# Interface swaps in a minibinder against an EF-hand domain-containing protein

The starting design was an 86-residue helical minibinder that lay with its third helix across a eukaryotic EF-hand domain-containing protein and its second helix along one edge of the site.

Target sequence: MESQLSKEQVDSYKEAFSLFDKDGDGTITTKELGVVMRSLGQNPTEAELQDMVNEVDRDGNGTIDFEEFLDMMSRNSIDENAEEEMRQAFLVFDKDGSGSISKSELKQVMRSLGEYLTDQEVEEMIREADGDGDGEIDFQEFQRMMLGK

Starting binder sequence: SLNESLDELERELDVIEKMYDDPAVKRIVAKLREKIAELREKVRKNGGDPKLYREFRLEKNILEAKIGFLEQFARVRQRKKEEENQ

Predicted starting complex, target first:
Amino acid sequence: MESQLSKEQVDSYKEAFSLFDKDGDGTITTKELGVVMRSLGQNPTEAELQDMVNEVDRDGNGTIDFEEFLDMMSRNSIDENAEEEMRQAFLVFDKDGSGSISKSELKQVMRSLGEYLTDQEVEEMIREADGDGDGEIDFQEFQRMMLGK
Amino acid sequence: SLNESLDELERELDVIEKMYDDPAVKRIVAKLREKIAELREKVRKNGGDPKLYREFRLEKNILEAKIGFLEQFARVRQRKKEEENQ
């Protein structure tokens, strides 16, 4: 059930795309892709831009039409799709939907891996991830754990 | 690619197992290697199906999170071990 982009998102992307489609021919150049993405608040590296170009510009013609751009934004948005995938993984652990992974949930994860932890051990693991020691791991701390490697 | 991501997870497990001489850590590493191998087989058999490919990416992210939790666990156990030896 991966969703399509919403109508509001499509309209927003069309508006941004149109600003760089100066000739009105329905395309932008691959050089303009980075500018369009930055206008939408994203900051891809040159390597990331090249990967995106290679994925969507299958014809190799140096231009991107709106359908290709939209497909790229729906599948490979660096910031939005990566965050969404991380949120989907987080929700597997945050079973009660509280917005954080509790001590009890982390104990269950470790039990599924074959180890039984005491409450104190779980608290120490959470302290390693967070430093505040509030007893739970929120999404931002979860992201840092996953990305800080 | 998803296969490259799985290779990265196995390298992370290799580093963790080498860094921590701890039987509990090694047991978890072994279990996670089994899960990675199972996922790799699913990808080999069905990786061309877009619906299943998204499910496999989620499974990979879940495994990555479990490796992150393993690393926290290993650090805690190593620190306690060092404190006992002082």
């Amino acid at each position: 059930m991966e969703s399509q982009l919403s109508k509001e998102q499509v309209d927003s992307y069309k508006e941004a795309f149109s600003l760089f489609d100066k000739d009105g021919d329905g395309t932008i150049t691959t050089k303009e892709l980075g500018v369009v993405m930055r206008s939408l608040g994203q900051n891809p590296t040159e390597a990331e831009l090249q990967d995106m170009v290679n994925e969507v510009d299958r014809d190799g013609n140096g231009t991107i039409d709106f359908e290709e751009f939209l497909d790229m934004m729906s599948r490979n948005s660096i910031d939005e799709n990566a965050e969404e995938e991380m949120r989907q993984a987080f929700l597997v652990f945050d079973k009660d939907g509280s917005g954080s992974i509790s001590k009890s949930e982390l104990k269950q994860v470790m039990r599924s891996l074959g180890e039984y932890l005491t409450d104190q051990e779980v608290e120490e693991m959470i302290r390693e991830a967070d430093g505040d020691g509030d007893g739970e791991i929120d999404f931002q701390e979860f992201q840092r754990m996953m990305l800080g490697k | 690619s998803l296969n490259e991501s799985l290779d990265e997870l196995e390298r992370e497990l290799d580093v963790i197992e080498k860094m921590y001489d701890d039987p509990a850590v090694k047991r978890i590493v072994a279990k996670l290697r089994e899960k990675i191998a199972e996922l790799r087989e699913k990808v080999r058999k069905n990786g061309g199906d877009p619906k299943l490919y998204r499910e496999f990416r989620l499974e990979k992210n879940i495994l990555e999170a479990k490796i992150g939790f393993l690393e926290q666990f290993a650090r805690v156990r190593q620190r306690k071990k060092e404190e006992e030896n002082q």

Binder Ala65, Phe69 and Phe73 faced a hydrophobic target surface that included Phe93, Leu106, Met110, Met125 and Met145. Around it, binder Glu12, Arg27, Arg57, Arg79 and Lys80 formed salt bridges with target Lys149, Glu115, Glu85, Glu128 and Glu124, respectively.

All structures and outcomes were computed, and none was confirmed by experiment. Each candidate was made from, and compared with, the best binder up to that point, called the working design.

## The rim near target Met146 and Glu128

The first candidate combined p.Glu64Asp and p.Arg75Gln in helix 3. Binder Glu64 had rested on target Met146 and made a backbone hydrogen bond to Lys149, while binder Arg75 had lain against target Glu128. In the prediction, the variant looked like neither a better nor a worse binder than the working design. Asp64 kept Met146 and formed a salt bridge with Lys149, but Gln75 only grazed Glu128 and binder Phe69 lost target Val109. Gains and losses may have cancelled.

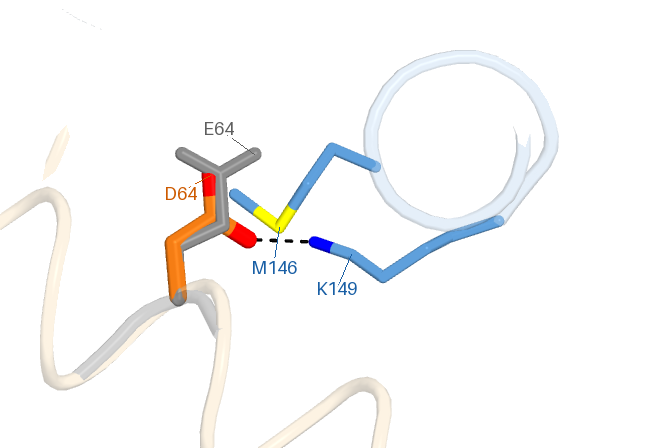
The p.Glu64Asp swap beside target Met146 and Lys149, with the old side chain gray, the new one orange and target residues blue. Throughout, dashed lines are the polar contacts of just the one model drawn; only those that persist from model to model count as bonds in the text.

The swap p.Glu64Tyr replaced the same Met146-facing glutamate with an aromatic residue. Relative to the working design, predicted affinity was neither raised nor lowered. Tyr64 leaned on target Met146 and hydrogen-bonded to its backbone. Binder Glu71 gained a salt bridge to target Lys149, while binder Gln72 lost target Met125. Position 64 apparently did not need a charge.

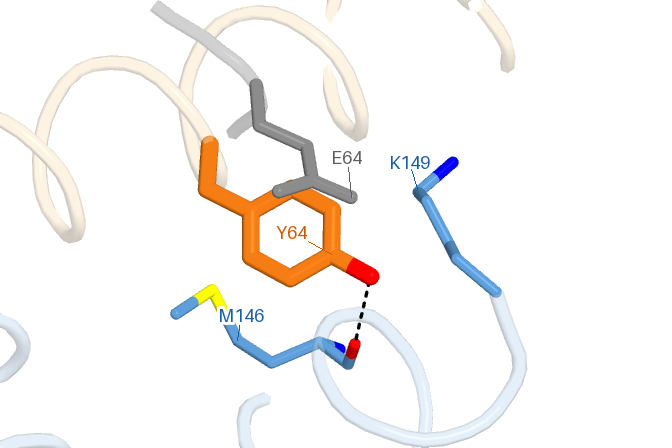
The p.Glu64Tyr swap with target Met146 and Lys149.

## The acidic edge at target Glu115 and Glu124

Next, p.Arg27Leu in helix 2 accompanied p.Ile67Thr in helix 3. Binder Arg27 had paired with target Glu115, and binder Ile67 had scarcely reached target Lys149. Bearing these swaps, the binder was predicted to bind far less strongly. It could not be placed reliably on the target. Loss of the salt bridge was a plausible cause, although threonine's poorer helix propensity could also have contributed.

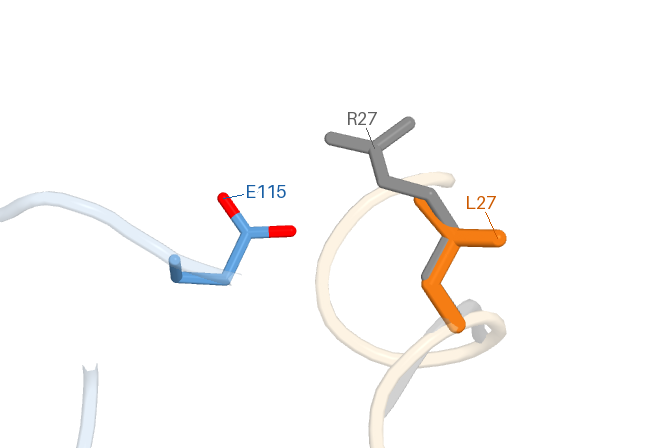
The p.Arg27Leu swap, laid onto the earlier pose, with target Glu115.

Another candidate joined p.Ala24Met with p.Lys80Arg. Binder Ala24 in helix 2 had brushed target Glu115, and binder Lys80 in helix 3 had bridged to target Glu124. As modelled, the variant looked like a worse binder than the working design. Met24 pressed against Glu115, Arg80 kept the bridge, and binder Arg77 gained one with target Glu121. However, binder Phe69, Phe73 and Arg75 lost contact with target Val109, Glu115 and Glu128, respectively. Added bulk at the edges may have disturbed the seating of helix 3.

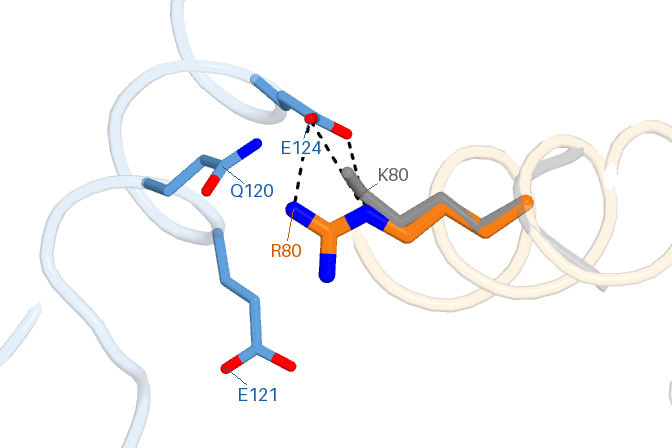
The p.Lys80Arg swap with target Gln120, Glu121 and Glu124.

## The hydrophobic pocket and its flanks

The swaps p.Glu64Ile and p.Phe69Lys were made together. Binder Glu64 had contacted target Met146 and Lys149, and binder Phe69 had sat among target Phe93, Leu106, Val109, Phe142 and Met145. Relative to the working design, computed affinity was greatly lowered. No dependable bound arrangement emerged. Since position 64 had tolerated other side chains, the likelier cause was a charge replacing the ring in a nonpolar pocket, though neither swap was tested alone.

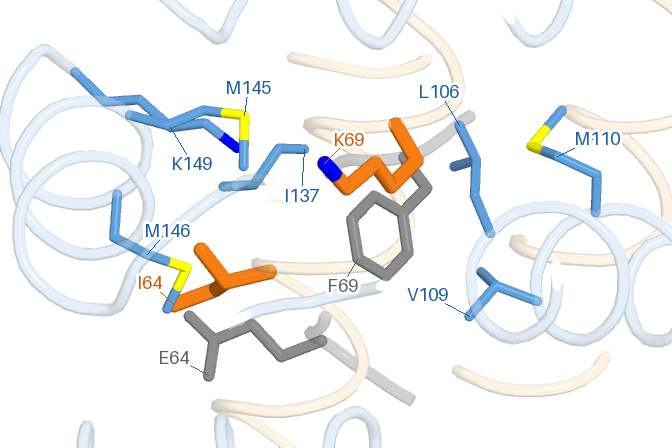
The p.Phe69Lys and p.Glu64Ile swaps with target Leu106, Val109, Met110, Ile137, Met145, Met146 and Lys149.

The following candidate carried p.Arg27Asp and p.Asn61Gln. Binder Arg27 had bridged to target Glu115, while binder Asn61 in helix 3 had lightly touched target Glu85, Ala89 and Met146. With both swaps, the binder was expected to bind much less strongly. Gln61 settled against Glu85, but Asp27 held no lasting contact. A short acidic side chain would suit Glu115 poorly. Both candidates lacking Arg27 fell sharply, which suggested that its bridge mattered, although each carried a second swap.

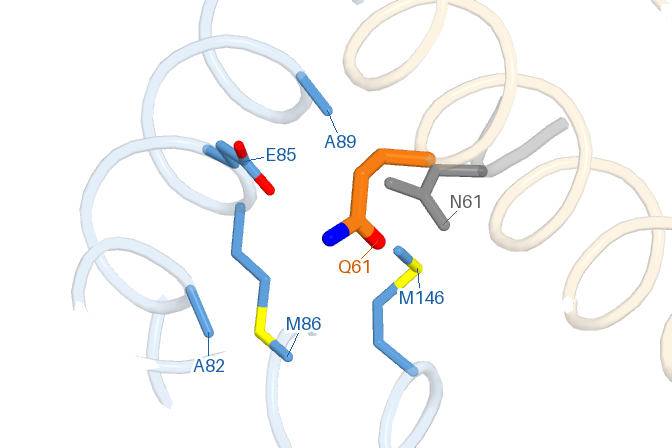
The p.Asn61Gln swap with target Ala82, Glu85, Met86, Ala89 and Met146.

The swap p.Gln72Met altered a helix 3 residue that had lain against target Met125 and Glu128. In the prediction, the variant looked like a better binder than the working design. Met72 kept both contacts and also reached target Ala129 and Met145. A flexible nonpolar chain probably suited this methionine-rich surface better than an amide did. This candidate became the working design.

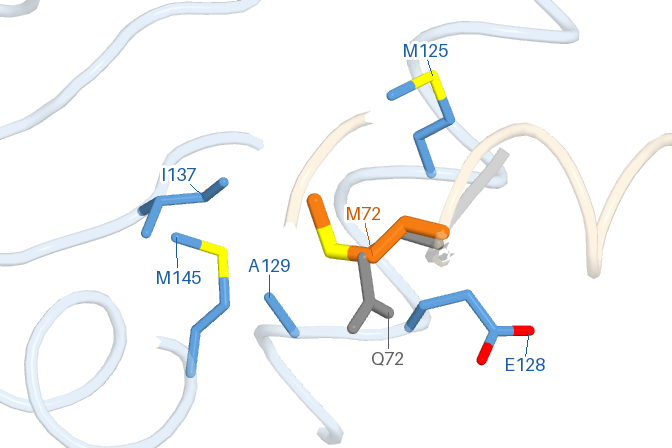
The p.Gln72Met swap with target Met125, Glu128, Ala129, Ile137 and Met145.

The swap p.Lys60Gly removed a helix 3 side chain that had made no consistent target contact. Bearing it, the binder was predicted to bind with essentially unchanged strength. Gly60 likewise stayed out of the interface, which probably explained the tolerance, although glycine generally destabilizes helices.

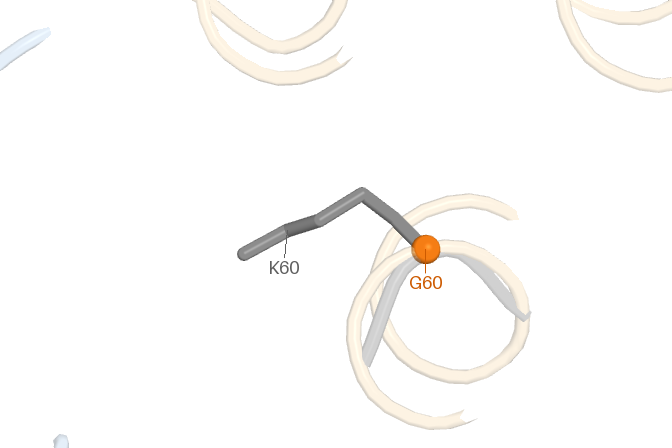
The p.Lys60Gly swap, with no target residue near enough to be drawn.

## The patch around target Leu113 and outlying positions

One candidate paired p.Ile28Leu in helix 2 with p.Lys66Glu in helix 3. Binder Ile28 had touched target Leu113 and Glu115, and binder Lys66 had touched target Phe93 and Leu113. Relative to the working design, predicted affinity was raised. Leu28 added target Met110, Glu66 kept the lysine's partners, and binder Arg77 gained a salt bridge with target Glu121. Altered packing or charge balance could have helped, but the two effects were not separated. Both swaps joined Met72 in the working design.

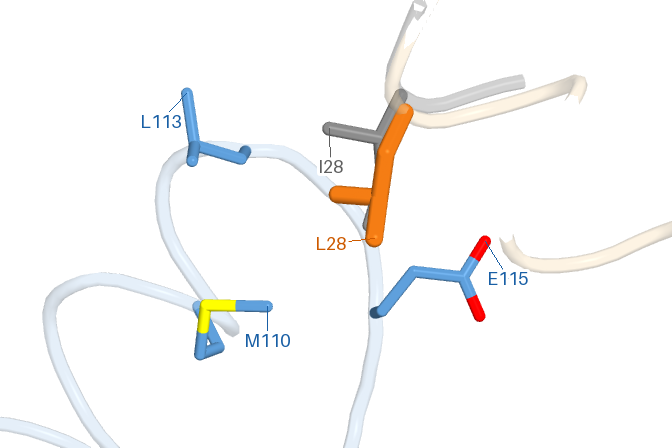
The p.Ile28Leu swap with target Met110, Leu113 and Glu115.

The swap p.Lys31Val changed a helix 2 residue that had rested on target Leu113. Carrying valine there, the binder was modelled to bind about as strongly as before. Val31 kept the contact, suggesting that it depended on aliphatic carbons rather than on charge.

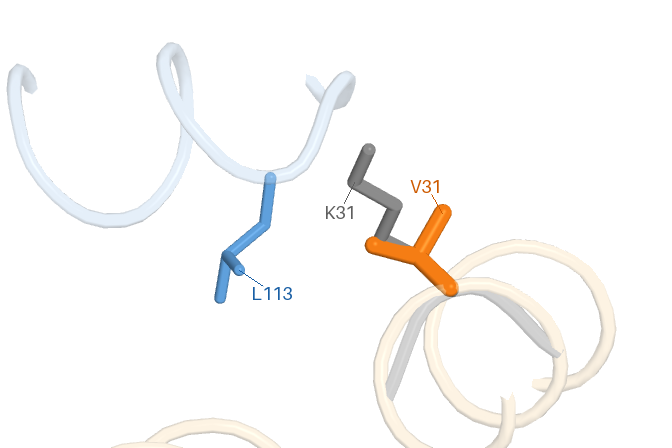
The p.Lys31Val swap with target Leu113.

The swap p.Gly48Ser fell in a binder loop, where glycine had no stable target contact. As computed, the variant looked like neither a better nor a worse binder than the working design. Ser48 also found no steady partner, consistent with a position outside the interface.

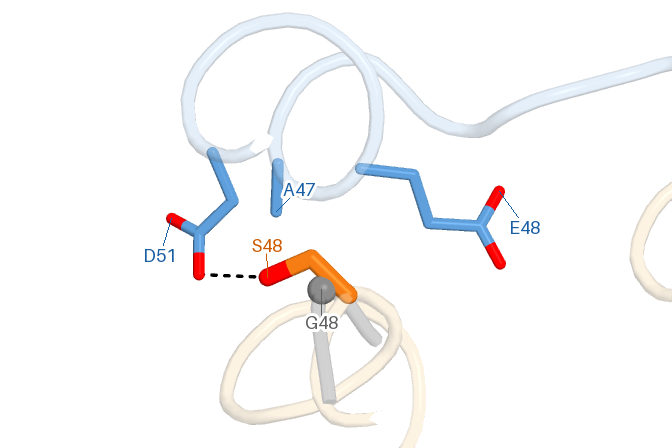
The binder's p.Gly48Ser swap with target Ala47, Glu48 and Asp51.

The swaps p.Leu28Val and p.Lys31Val were then combined. Binder Leu28 had contacted target Met110, Leu113 and Glu115, and binder Lys31 had shared Leu113. Relative to the working design, expected affinity was about level. Both valines touched Leu113, and Val28 kept Glu115 but lost Met110, while binder Ala24 and Phe73 came to rest on Glu115. The contact between position 28 and Met110 therefore seemed dispensable or replaceable.

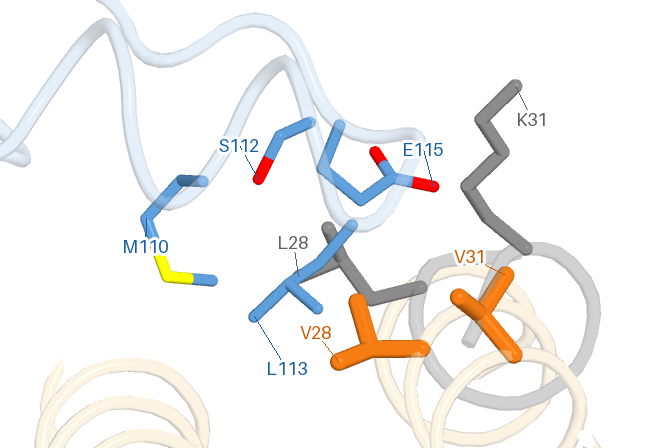
The p.Leu28Val and p.Lys31Val swaps with target Met110, Ser112, Leu113 and Glu115.

## The C-terminal half of helix 3

A further candidate combined p.Gly48Ser with p.Arg75Lys. Binder Gly48 had no regular partner, whereas binder Arg75 by then formed a salt bridge with target Glu128. Bearing both swaps, the binder was predicted to bind with much the same strength. Ser48 remained unengaged, and Lys75 lay against Glu128 without the bridge, which apparently contributed little.

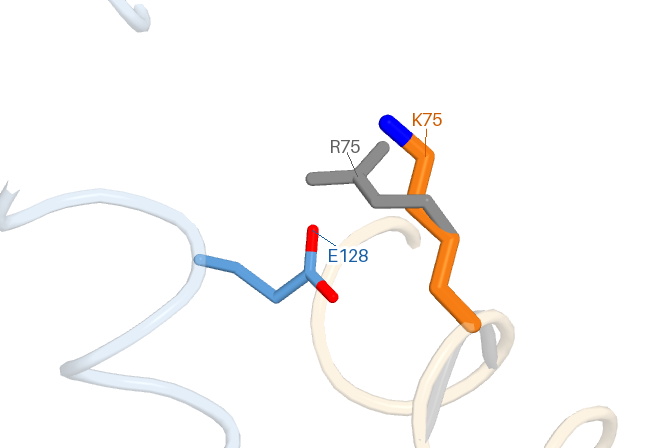
The p.Arg75Lys swap with target Glu128.

The swaps p.Leu32Val and p.Arg77Ala shortened two side chains. Binder Leu32 in helix 2 had leaned on target Leu113, and binder Arg77 had paired with target Glu121. In the prediction, the variant looked no better or worse than the working design. Val32 only skimmed Leu113 and Ala77 lost contact, while binder Phe69 regained target Phe142. Either the lost contacts were minor or the central packing compensated.

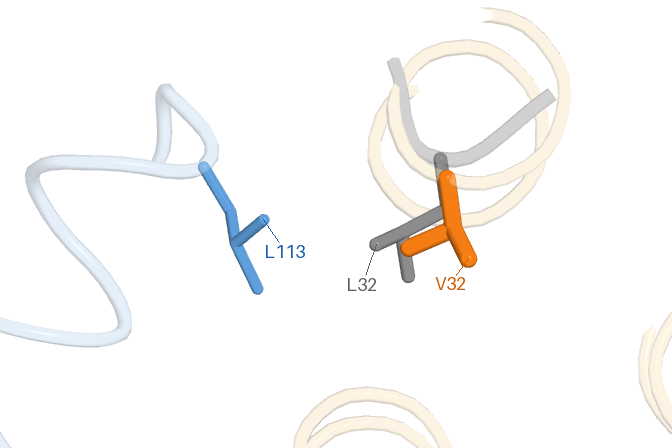
The p.Leu32Val swap with target Leu113.

The swaps p.Phe69Tyr and p.Phe73Val changed neighbouring rings. Binder Phe69 had contacted target Phe93, Leu106, Val109 and Met145, and binder Phe73 had contacted target Met110, Leu117 and Met125. Relative to the working design, modelled affinity was lowered. Both new residues kept those partners, but the binder shifted and its Met72 lost target Glu128. A hydroxyl in nonpolar surroundings, poorer filling by valine, or both may have been responsible.

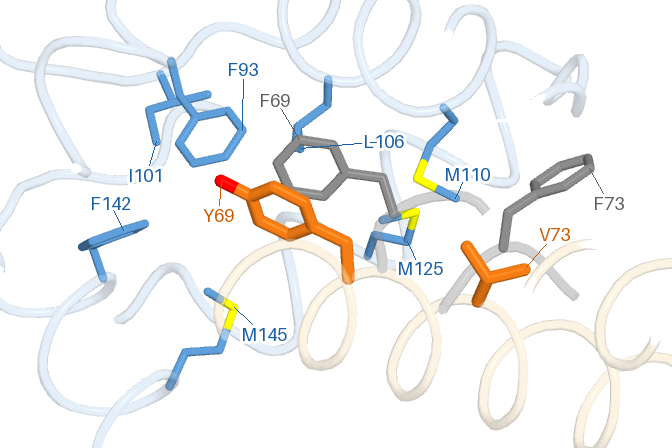
The p.Phe69Tyr and p.Phe73Val swaps with target Phe93, Ile101, Leu106, Met110, Met125, Phe142 and Met145.

The swap p.Lys80Glu reversed the charge of a residue that by then only grazed target Gln120 and Glu124. With it, the binder was expected to bind with roughly unchanged strength. Glu80 lay near the like-charged target Glu121, a contact that did not explain the neutral result.

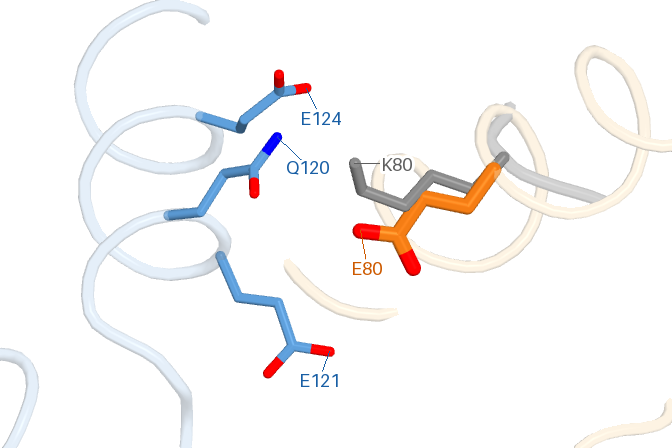
The p.Lys80Glu swap with target Gln120, Glu121 and Glu124.

## The whole interface

The best design overall carried p.Ile28Leu, p.Lys66Glu and p.Gln72Met. It was predicted to bind better than the starting design, through a confidently modelled interface.

Final binder sequence: SLNESLDELERELDVIEKMYDDPAVKRLVAKLREKIAELREKVRKNGGDPKLYREFRLEKNILEAEIGFLEMFARVRQRKKEEENQ

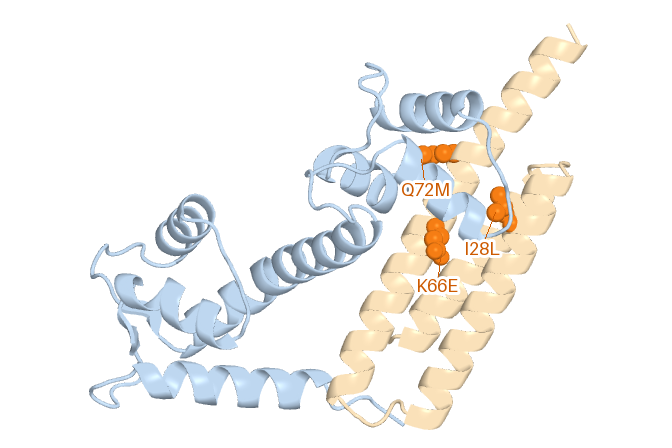
The final complex, with the target pale blue, the binder pale orange and side chains differing from the start as orange spheres.

The predictions favored a nonpolar face on binder helix 3, with Ala65, phenylalanines at 69 and 73, and methionine at 72, the only improvement traced to a single swap. Beside this face, they favored an aliphatic residue at 28 against target Leu113, with Leu28 and Glu66 supported only as a pair, and they favored keeping Arg27 opposite target Glu115. Binder Glu12, Arg57 and Arg79 retained their salt bridges but were never varied, while positions 31, 32, 48, 60, 64, 75, 77 and 80 each tolerated at least one swap. The changes to avoid, all inferred from paired swaps, were removing the positive charge at 27, placing a charge or hydroxyl at 69, shrinking 73, and enlarging 24 and 80 together.